# Side-chain swaps in a nanobody against a DUF2188 protein

The target is a bacterial DUF2188 domain-containing protein.

Target sequence: MPKRDYHVVPRNKQWAIQKEGKDRASSLHRTQKDASNEGRRLAKKNQTALVIHRCDGRIRDSHSYENNPHPPKDRKH

Starting nanobody (VHH): QLQLVESGGGLVQAGGSMRLSCAASRNISSDSVGWHRQAPGKQRELVAKIYGRLIYYADSVKGRFTISRDNTKNTVYLQMNSLKVEDTAVYYCAAFDFSRSREYWGQGTQVTVSS

A model of the two together, with the target as the first chain:
Amino acid sequence: MPKRDYHVVPRNKQWAIQKEGKDRASSLHRTQKDASNEGRRLAKKNQTALVIHRCDGRIRDSHSYENNPHPPKDRKH
Amino acid sequence: QLQLVESGGGLVQAGGSMRLSCAASRNISSDSVGWHRQAPGKQRELVAKIYGRLIYYADSVKGRFTISRDNTKNTVYLQMNSLKVEDTAVYYCAAFDFSRSREYWGQGTQVTVSS
């Protein structure tokens, strides 16, 4: 089930939650942490991915919340 | 401003292969770039998408299609193998520019798979 992903992107001294294909940000947040928390909630609700950008535009982190059977998990050592 | 031009479509036998190209008018390494398709009478659907190292495929094409990028040519490719008649569609390239919150589309290229 393909869905448009949510991205946490730098936007003029703030952090925007941008859904792919939308012509405006879903919301703006003062910190990346706040944007990431809300972005995660939205991505989970919509069963899509959250991609967190660095200030330079490169990917910092990504999380998928799609309905995938048996996704890999971190293993405790 | 971004212009996208698709190429590589045409007629191909079922089971065959074809590679589509999407040439961009500027560097698109920071854009989310996807291939969509629209068969007659159907809604346009996302087939594959690439953003950095993150890649998505629709379930109907997993294992048969491969999206890739050549940043030196500002070009994104869709390699289509094991083609089926149901893959027949107009294929569109789209890119999303995160700095402008803007989606750009190409004109499309026809892919026809004959049995």

The target's site includes strand residues H7, V9, R11, Q18, V51 and H53, and loop residues P2, D5, E20 through A25, G57 and I59. Numbering is sequential along each chain, with no antibody scheme.

All structures and binding changes here are computed, not measured. Each mutant carries swaps in the binder and is compared with the parent sequence, the best design so far.

## G52M/S101Y

Q: G52 in CDR2 grazes target I59, while S101 in CDR3 hydrogen-bonds to target R11 and Q18 and rests against D23. How would binding shift with G52M/S101Y?

A: It is predicted to weaken, and no reliable pose emerges. Tyrosine may crowd serine's polar niche, though either swap could be responsible.

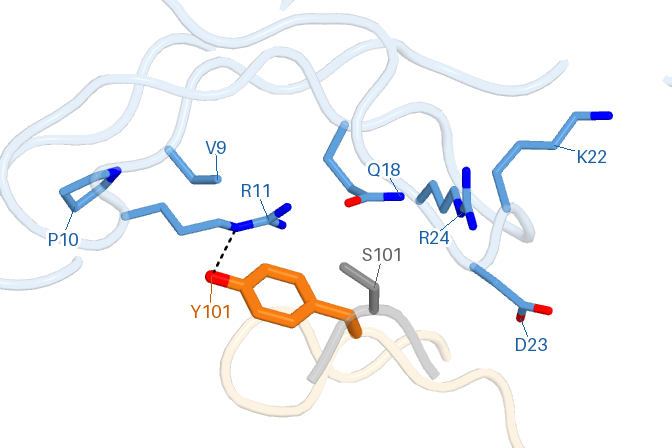
S101Y, with the old side chain gray, the new one orange, and target residues including R11, Q18 and D23 blue. Throughout, dashed lines are the polar contacts of just the one model drawn; only those that persist from model to model count as bonds in the text.

## S32L/Y56H

Q: S32 in CDR1 hydrogen-bonds to target E20, and Y56 in CDR2 leans on target P2. Should S32L/Y56H bind worse than the parent sequence?

A: No, it is predicted to bind far better, and both swaps carry forward. L32 lies against target E20, while H56 has no lasting contact. Binder K49, F96 and F98 stop packing against E20, though K49 keeps its salt bridge. These contacts don't explain the gain, and neither swap can be credited alone.

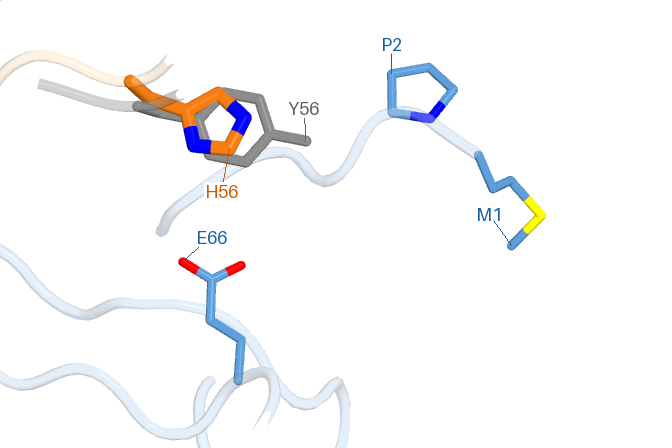
Y56H, shown with target M1, P2 and E66.

## L54W/F98Y

Q: L54 in CDR2 touches target V51 and I59. F98 in CDR3 covers target H7, V9, Q18 and H53, with a backbone hydrogen bond to R11. Is binding diminished in L54W/F98Y?

A: Yes, predicted binding drops sharply, with no dependable pose. Both swaps add bulk, perhaps more than these surfaces accommodate.

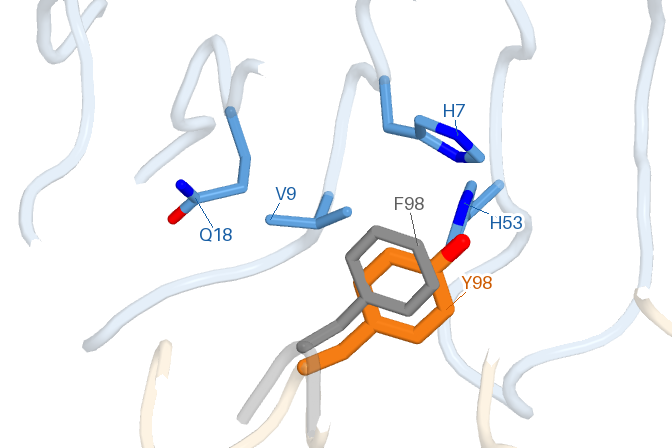
F98Y overlaid on the parent's pose, with target H7, V9, Q18 and H53.

## Y51F/F98Y

Q: Y51 in CDR2 nestles against target H7, V51, H53 and I59, hydrogen-bonding to H53 and the G57 backbone. Binder F98 shares both histidines. What would Y51F/F98Y do to binding?

A: The model expects it to weaken greatly and cannot place the binder confidently. One ring loses a bonding hydroxyl and the other gains one, and either could be costly.

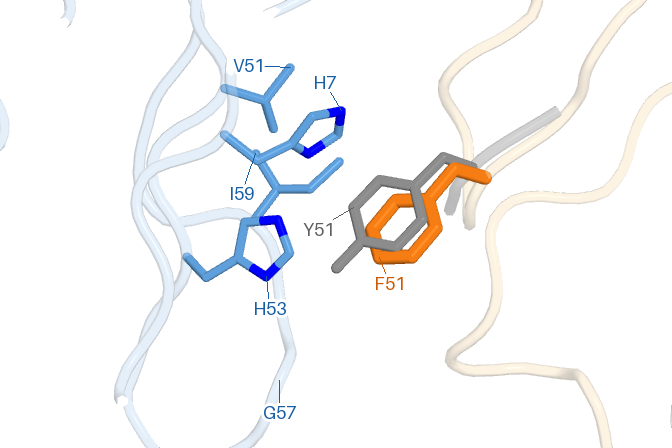
Y51F overlaid on the parent's pose, with target H7, V51, H53, G57 and I59.

## K49N/F96H

Q: K49 in CDR2 forms salt bridges with target D5 and E20, and F96 in CDR3 lies across target Q18, G21 and K22. Would K49N/F96H bind worse?

A: Yes, far worse in the prediction, with no trustworthy pose. Neutral asparagine cannot form those bridges, and histidine offers a smaller, more polar ring, so both may contribute.

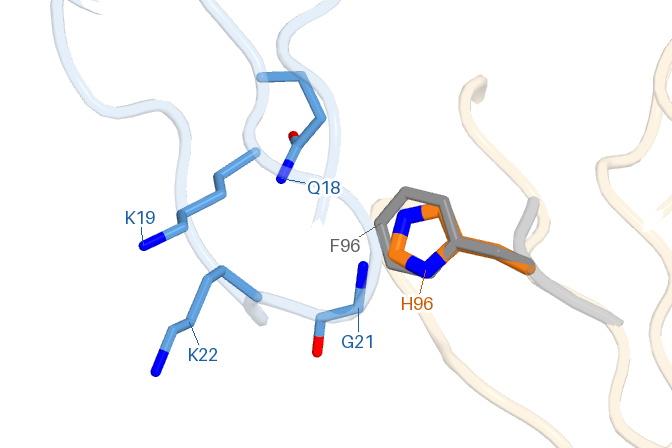
F96H overlaid on the parent's pose, with target Q18, G21 and K22.

## K49Y

Q: Is binding diminished by K49Y alone, which replaces the lysine bridging target D5 and E20?

A: Yes, computed binding is greatly diminished, and the pose is uncertain. The two carboxylates probably need a positive partner, which tyrosine, like asparagine, cannot supply.

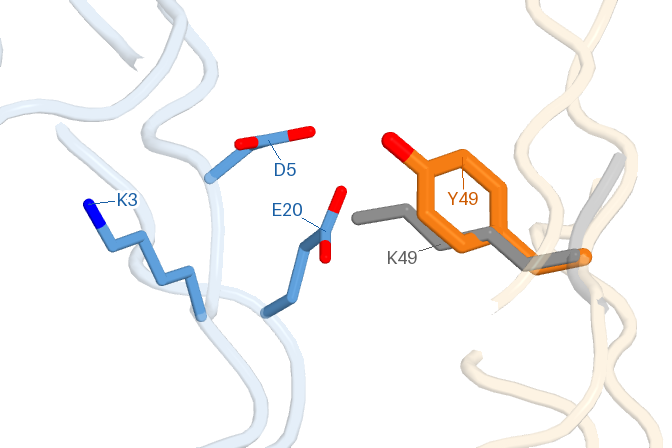
K49Y overlaid on the parent's pose, with target K3, D5 and E20.

## R53G

Q: R53 in CDR2 rests on target I59. How would binding respond to R53G?

A: It is predicted to strengthen, so R53G joins S32L/Y56H in the parent sequence. G53 only brushes target I59, so added contact isn't the explanation. Glycine may ease the loop's turn, or shedding a positive charge may help against this basic target.

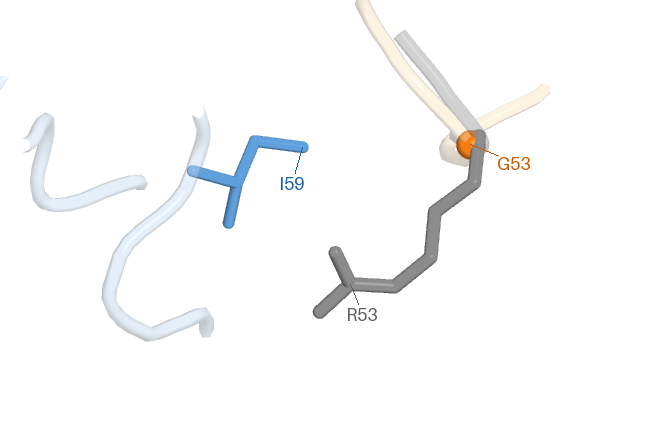
R53G beside target I59.

## L54N

Q: Binder L54 sits against target V51 and I59. Should L54N bind worse than the parent sequence?

A: Yes, it is expected to bind worse. N54 keeps target I59 but loses V51. A polar amide is probably a poorer match than leucine for these hydrophobic side chains.

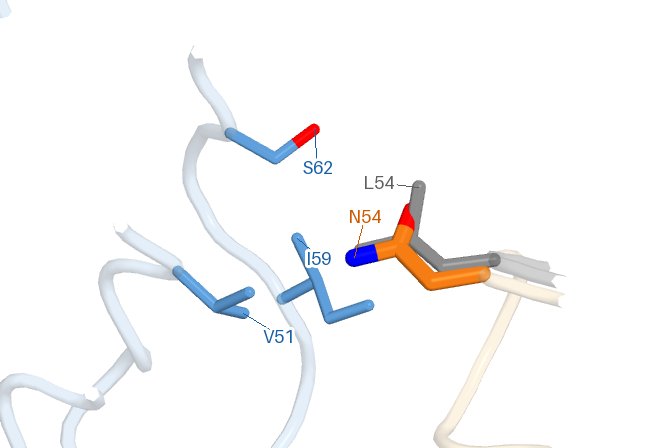
L54N with target V51, I59 and S62.

## S30D/F98Y

Q: S30 in CDR1 has no stable contact, while binder F98 covers target H7, V9, Q18 and H53. Does S30D/F98Y diminish binding?

A: Yes, the predicted loss is large, and the pose moves. D30 gains a salt bridge to target R54, packing against R58 and a backbone hydrogen bond with I59. Y98 keeps target H7 and R11 and hydrogen-bonds to E20, but leaves V9, Q18 and H53. Binder Y51 also loses its hold on target H53 and G57. The new contacts apparently cannot repay the disruption around both rings.

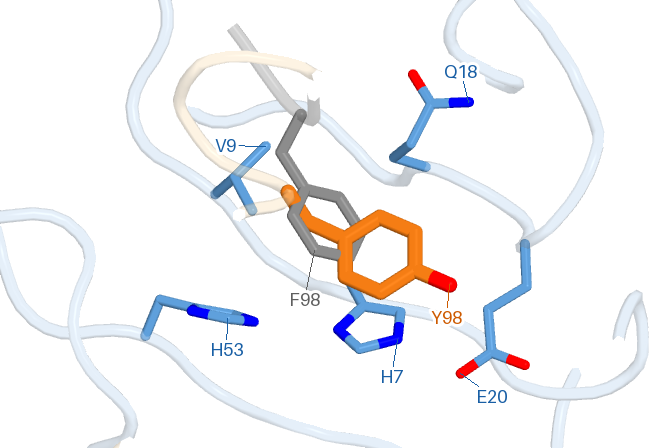
F98Y with target H7, V9, Q18, E20 and H53.

## S30A

Q: Binder S30 has no regular partner on the target. How would binding shift with S30A?

A: It is predicted to stay about the same, so the parent sequence keeps serine. A30 makes no lasting contact either, suggesting the hydroxyl matters little.

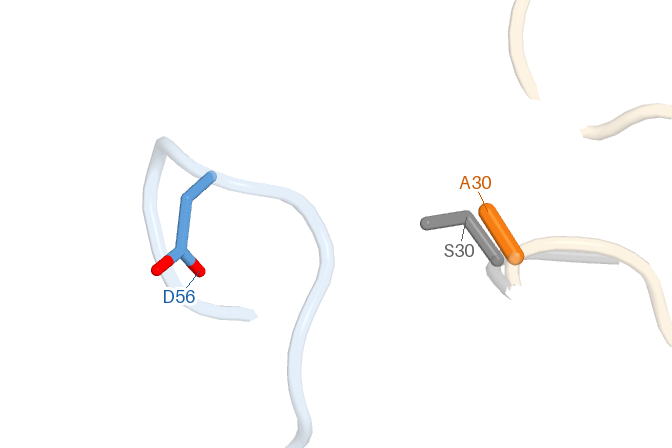
S30A, shown with target D56.

## F96Q/E103Y

Q: In CDR3, F96 lies across target Q18, G21 and K22, and E103 grazes G21. Would F96Q/E103Y bind worse?

A: Yes, worse according to the model. Q96 touches target Q18 and hydrogen-bonds to the G21 and K22 backbones. Y103 meets target G21, and both it and binder R102 gain hydrogen bonds with target D23, which binder S101 stops packing against. Extra hydrogen bonds may not replace an aromatic face, since polar groups must shed water to form them.

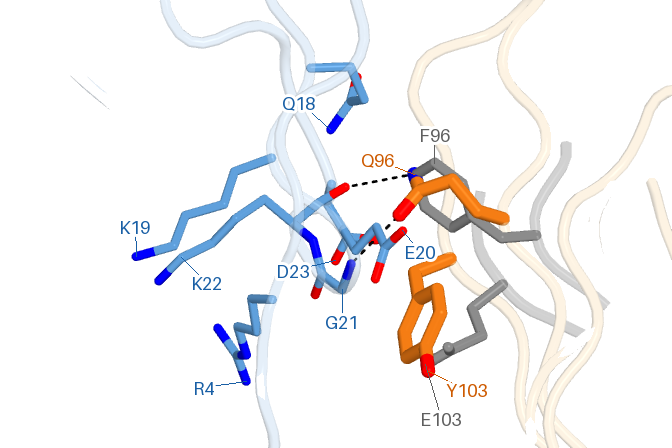
F96Q/E103Y with target Q18, G21, K22 and D23.

## Y51P/F96E

Q: Binder Y51 contacts target H7, V51, H53, G57 and I59, and binder F96 covers target Q18, G21 and K22. Is binding diminished in Y51P/F96E?

A: Yes, modelled binding falls steeply, without a credible pose. Losing two aromatic rings is a likely cause, and proline may also distort CDR2.

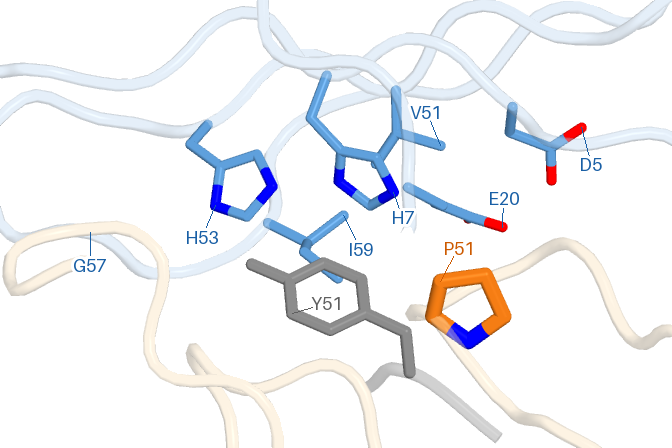
Y51P with target H7, V51, H53, G57 and I59.

## Y51D

Q: Binder Y51 combines ring packing with hydrogen bonds to target H53 and G57. How would Y51D alone change binding?

A: It is predicted to weaken greatly, leaving no reliable pose. Aspartate is probably too short and too charged for this partly hydrophobic surface.

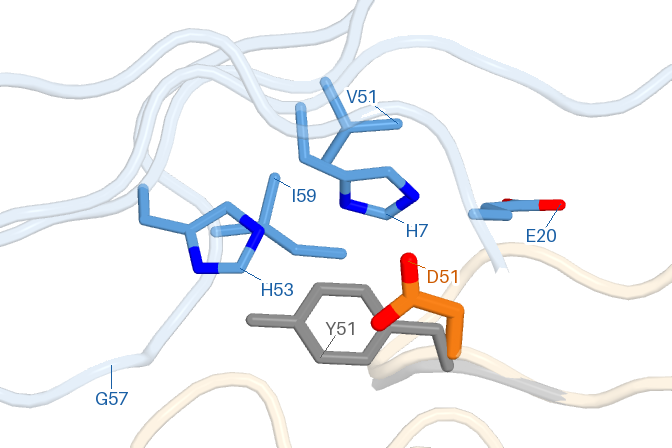
Y51D overlaid on the parent's pose, with target H7, E20, V51, H53 and I59.

## S101N

Q: Binder S101 hydrogen-bonds to target R11 and Q18 and touches D23. Should S101N bind worse than the parent sequence?

A: Yes, it is computed to bind far worse. N101 keeps the bond to target Q18 but trades R11 for the D23 backbone, and binder F96 loses target K22. Even a modestly larger polar group seems to fit poorly.

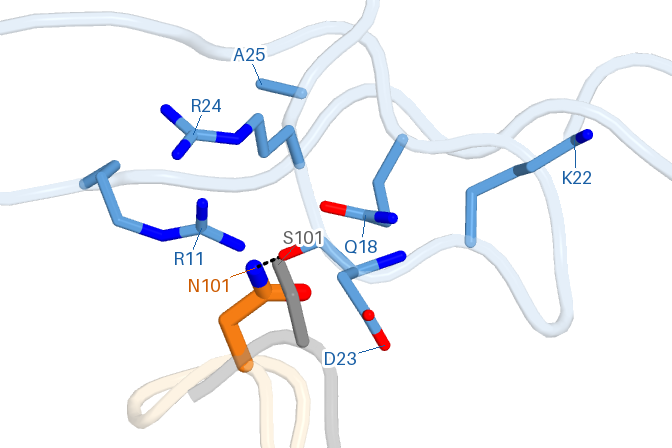
S101N with target R11, Q18, K22 and D23.

## S99Y/E103Y

Q: In CDR3, S99 only skims target R11, and E103 skims target G21. Does S99Y/E103Y diminish binding?

A: Yes, predicted binding is much diminished. Y99 makes a backbone hydrogen bond to target R11, and Y103 rests on target G21. These contacts don't account for the loss.

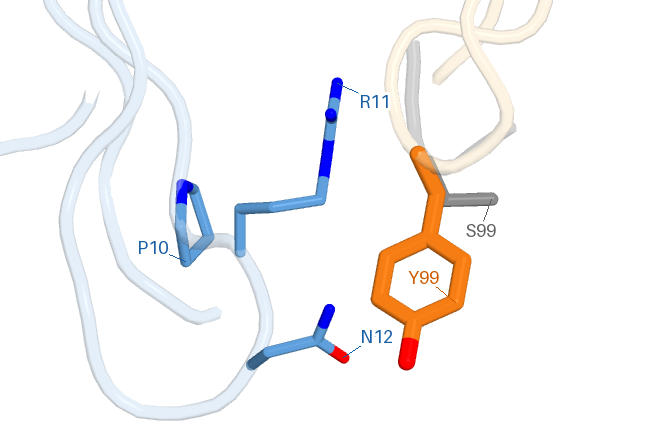
S99Y with target P10, R11 and N12.

## G53N/F96Y

Q: Binder G53 brushes target I59, and binder F96 covers target Q18, G21 and K22. How would binding shift with G53N/F96Y?

A: It is expected to weaken. N53 still only brushes target I59. Y96 touches target Q18, E20 and G21 and hydrogen-bonds to Q18 and the K22 backbone, while binder F98 loses Q18. The hydroxyl may disturb neighbouring packing, or CDR2 may miss glycine's flexibility.

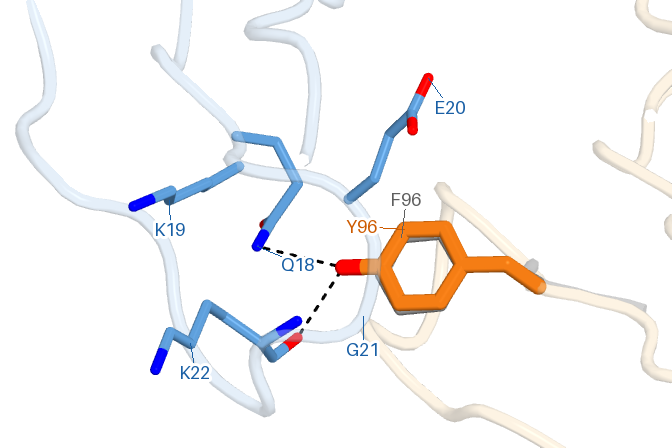
F96Y with target Q18, E20, G21 and K22.

## S101G

Q: S101G replaces the serine bonded to target R11 and Q18. Would this mutant bind worse?

A: Yes, far worse by prediction. G101 has only glancing contact with target R11, Q18, K22 and D23. Both hydrogen bonds vanish, suggesting that serine's hydroxyl matters as well as its size.

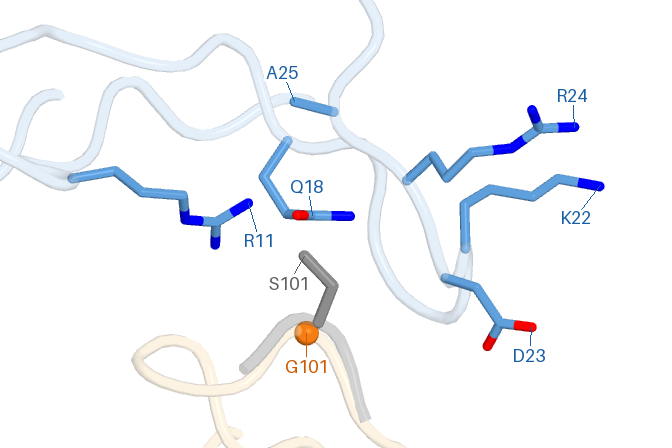
S101G with target R11, Q18, K22 and D23.

## L32D/S101G

Q: Binder L32 rests against target E20, and binder S101 bonds to target R11 and Q18. Is binding diminished in L32D/S101G?

A: Yes, computed binding is greatly diminished, with no convincing pose. D32 may repel target E20, but S101G alone causes a large predicted loss, so aspartate's share is unclear.

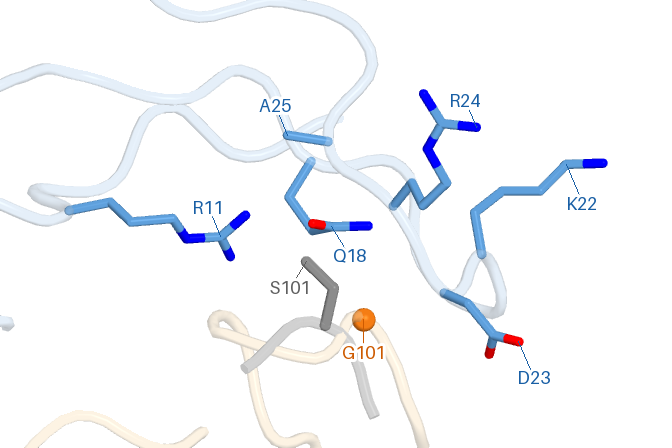
S101G, shown with target R11, Q18 and K22 through A25.

## What this target wants from a binder

The best design overall carries S32L/R53G/Y56H. It is predicted to bind far better than the start, with moderate confidence in the modelled interface.

Final sequence: QLQLVESGGGLVQAGGSMRLSCAASRNISSDLVGWHRQAPGKQRELVAKIYGGLIHYADSVKGRFTISRDNTKNTVYLQMNSLKVEDTAVYYCAAFDFSRSREYWGQGTQVTVSS

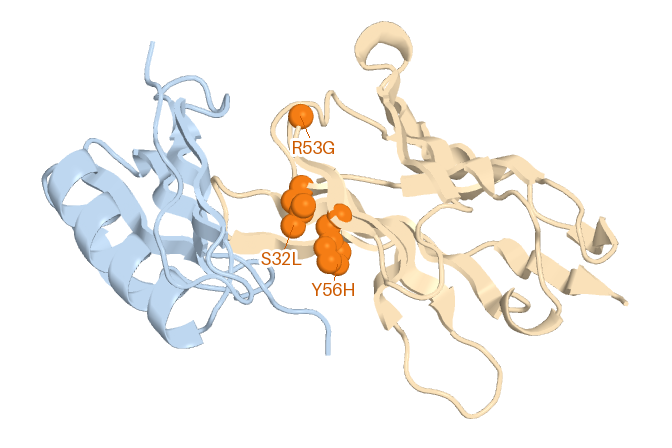
The final complex, with the target pale blue, the binder pale orange and side chains that differ from the start as orange spheres.

In CDR2, the predictions favor a positive K49 for target D5 and E20, a tyrosine at 51 that both packs and hydrogen-bonds around target H53, and a hydrophobic L54 on target V51 and I59. In CDR3, they favor the small hydroxyl-bearing S101 between target R11 and Q18. They also favor keeping F96 over target G21 and K22 and F98 over target H7 and V9, although those rings change only alongside other swaps.

Elsewhere on the binder, the predictions prefer L32 and H56 as a pair and glycine over arginine at 53, and they tolerate alanine at 30. They argue against neutralizing K49, stripping Y51 of its ring, making L54 polar or resizing S101, and against trading aromatic packing for extra polar contacts.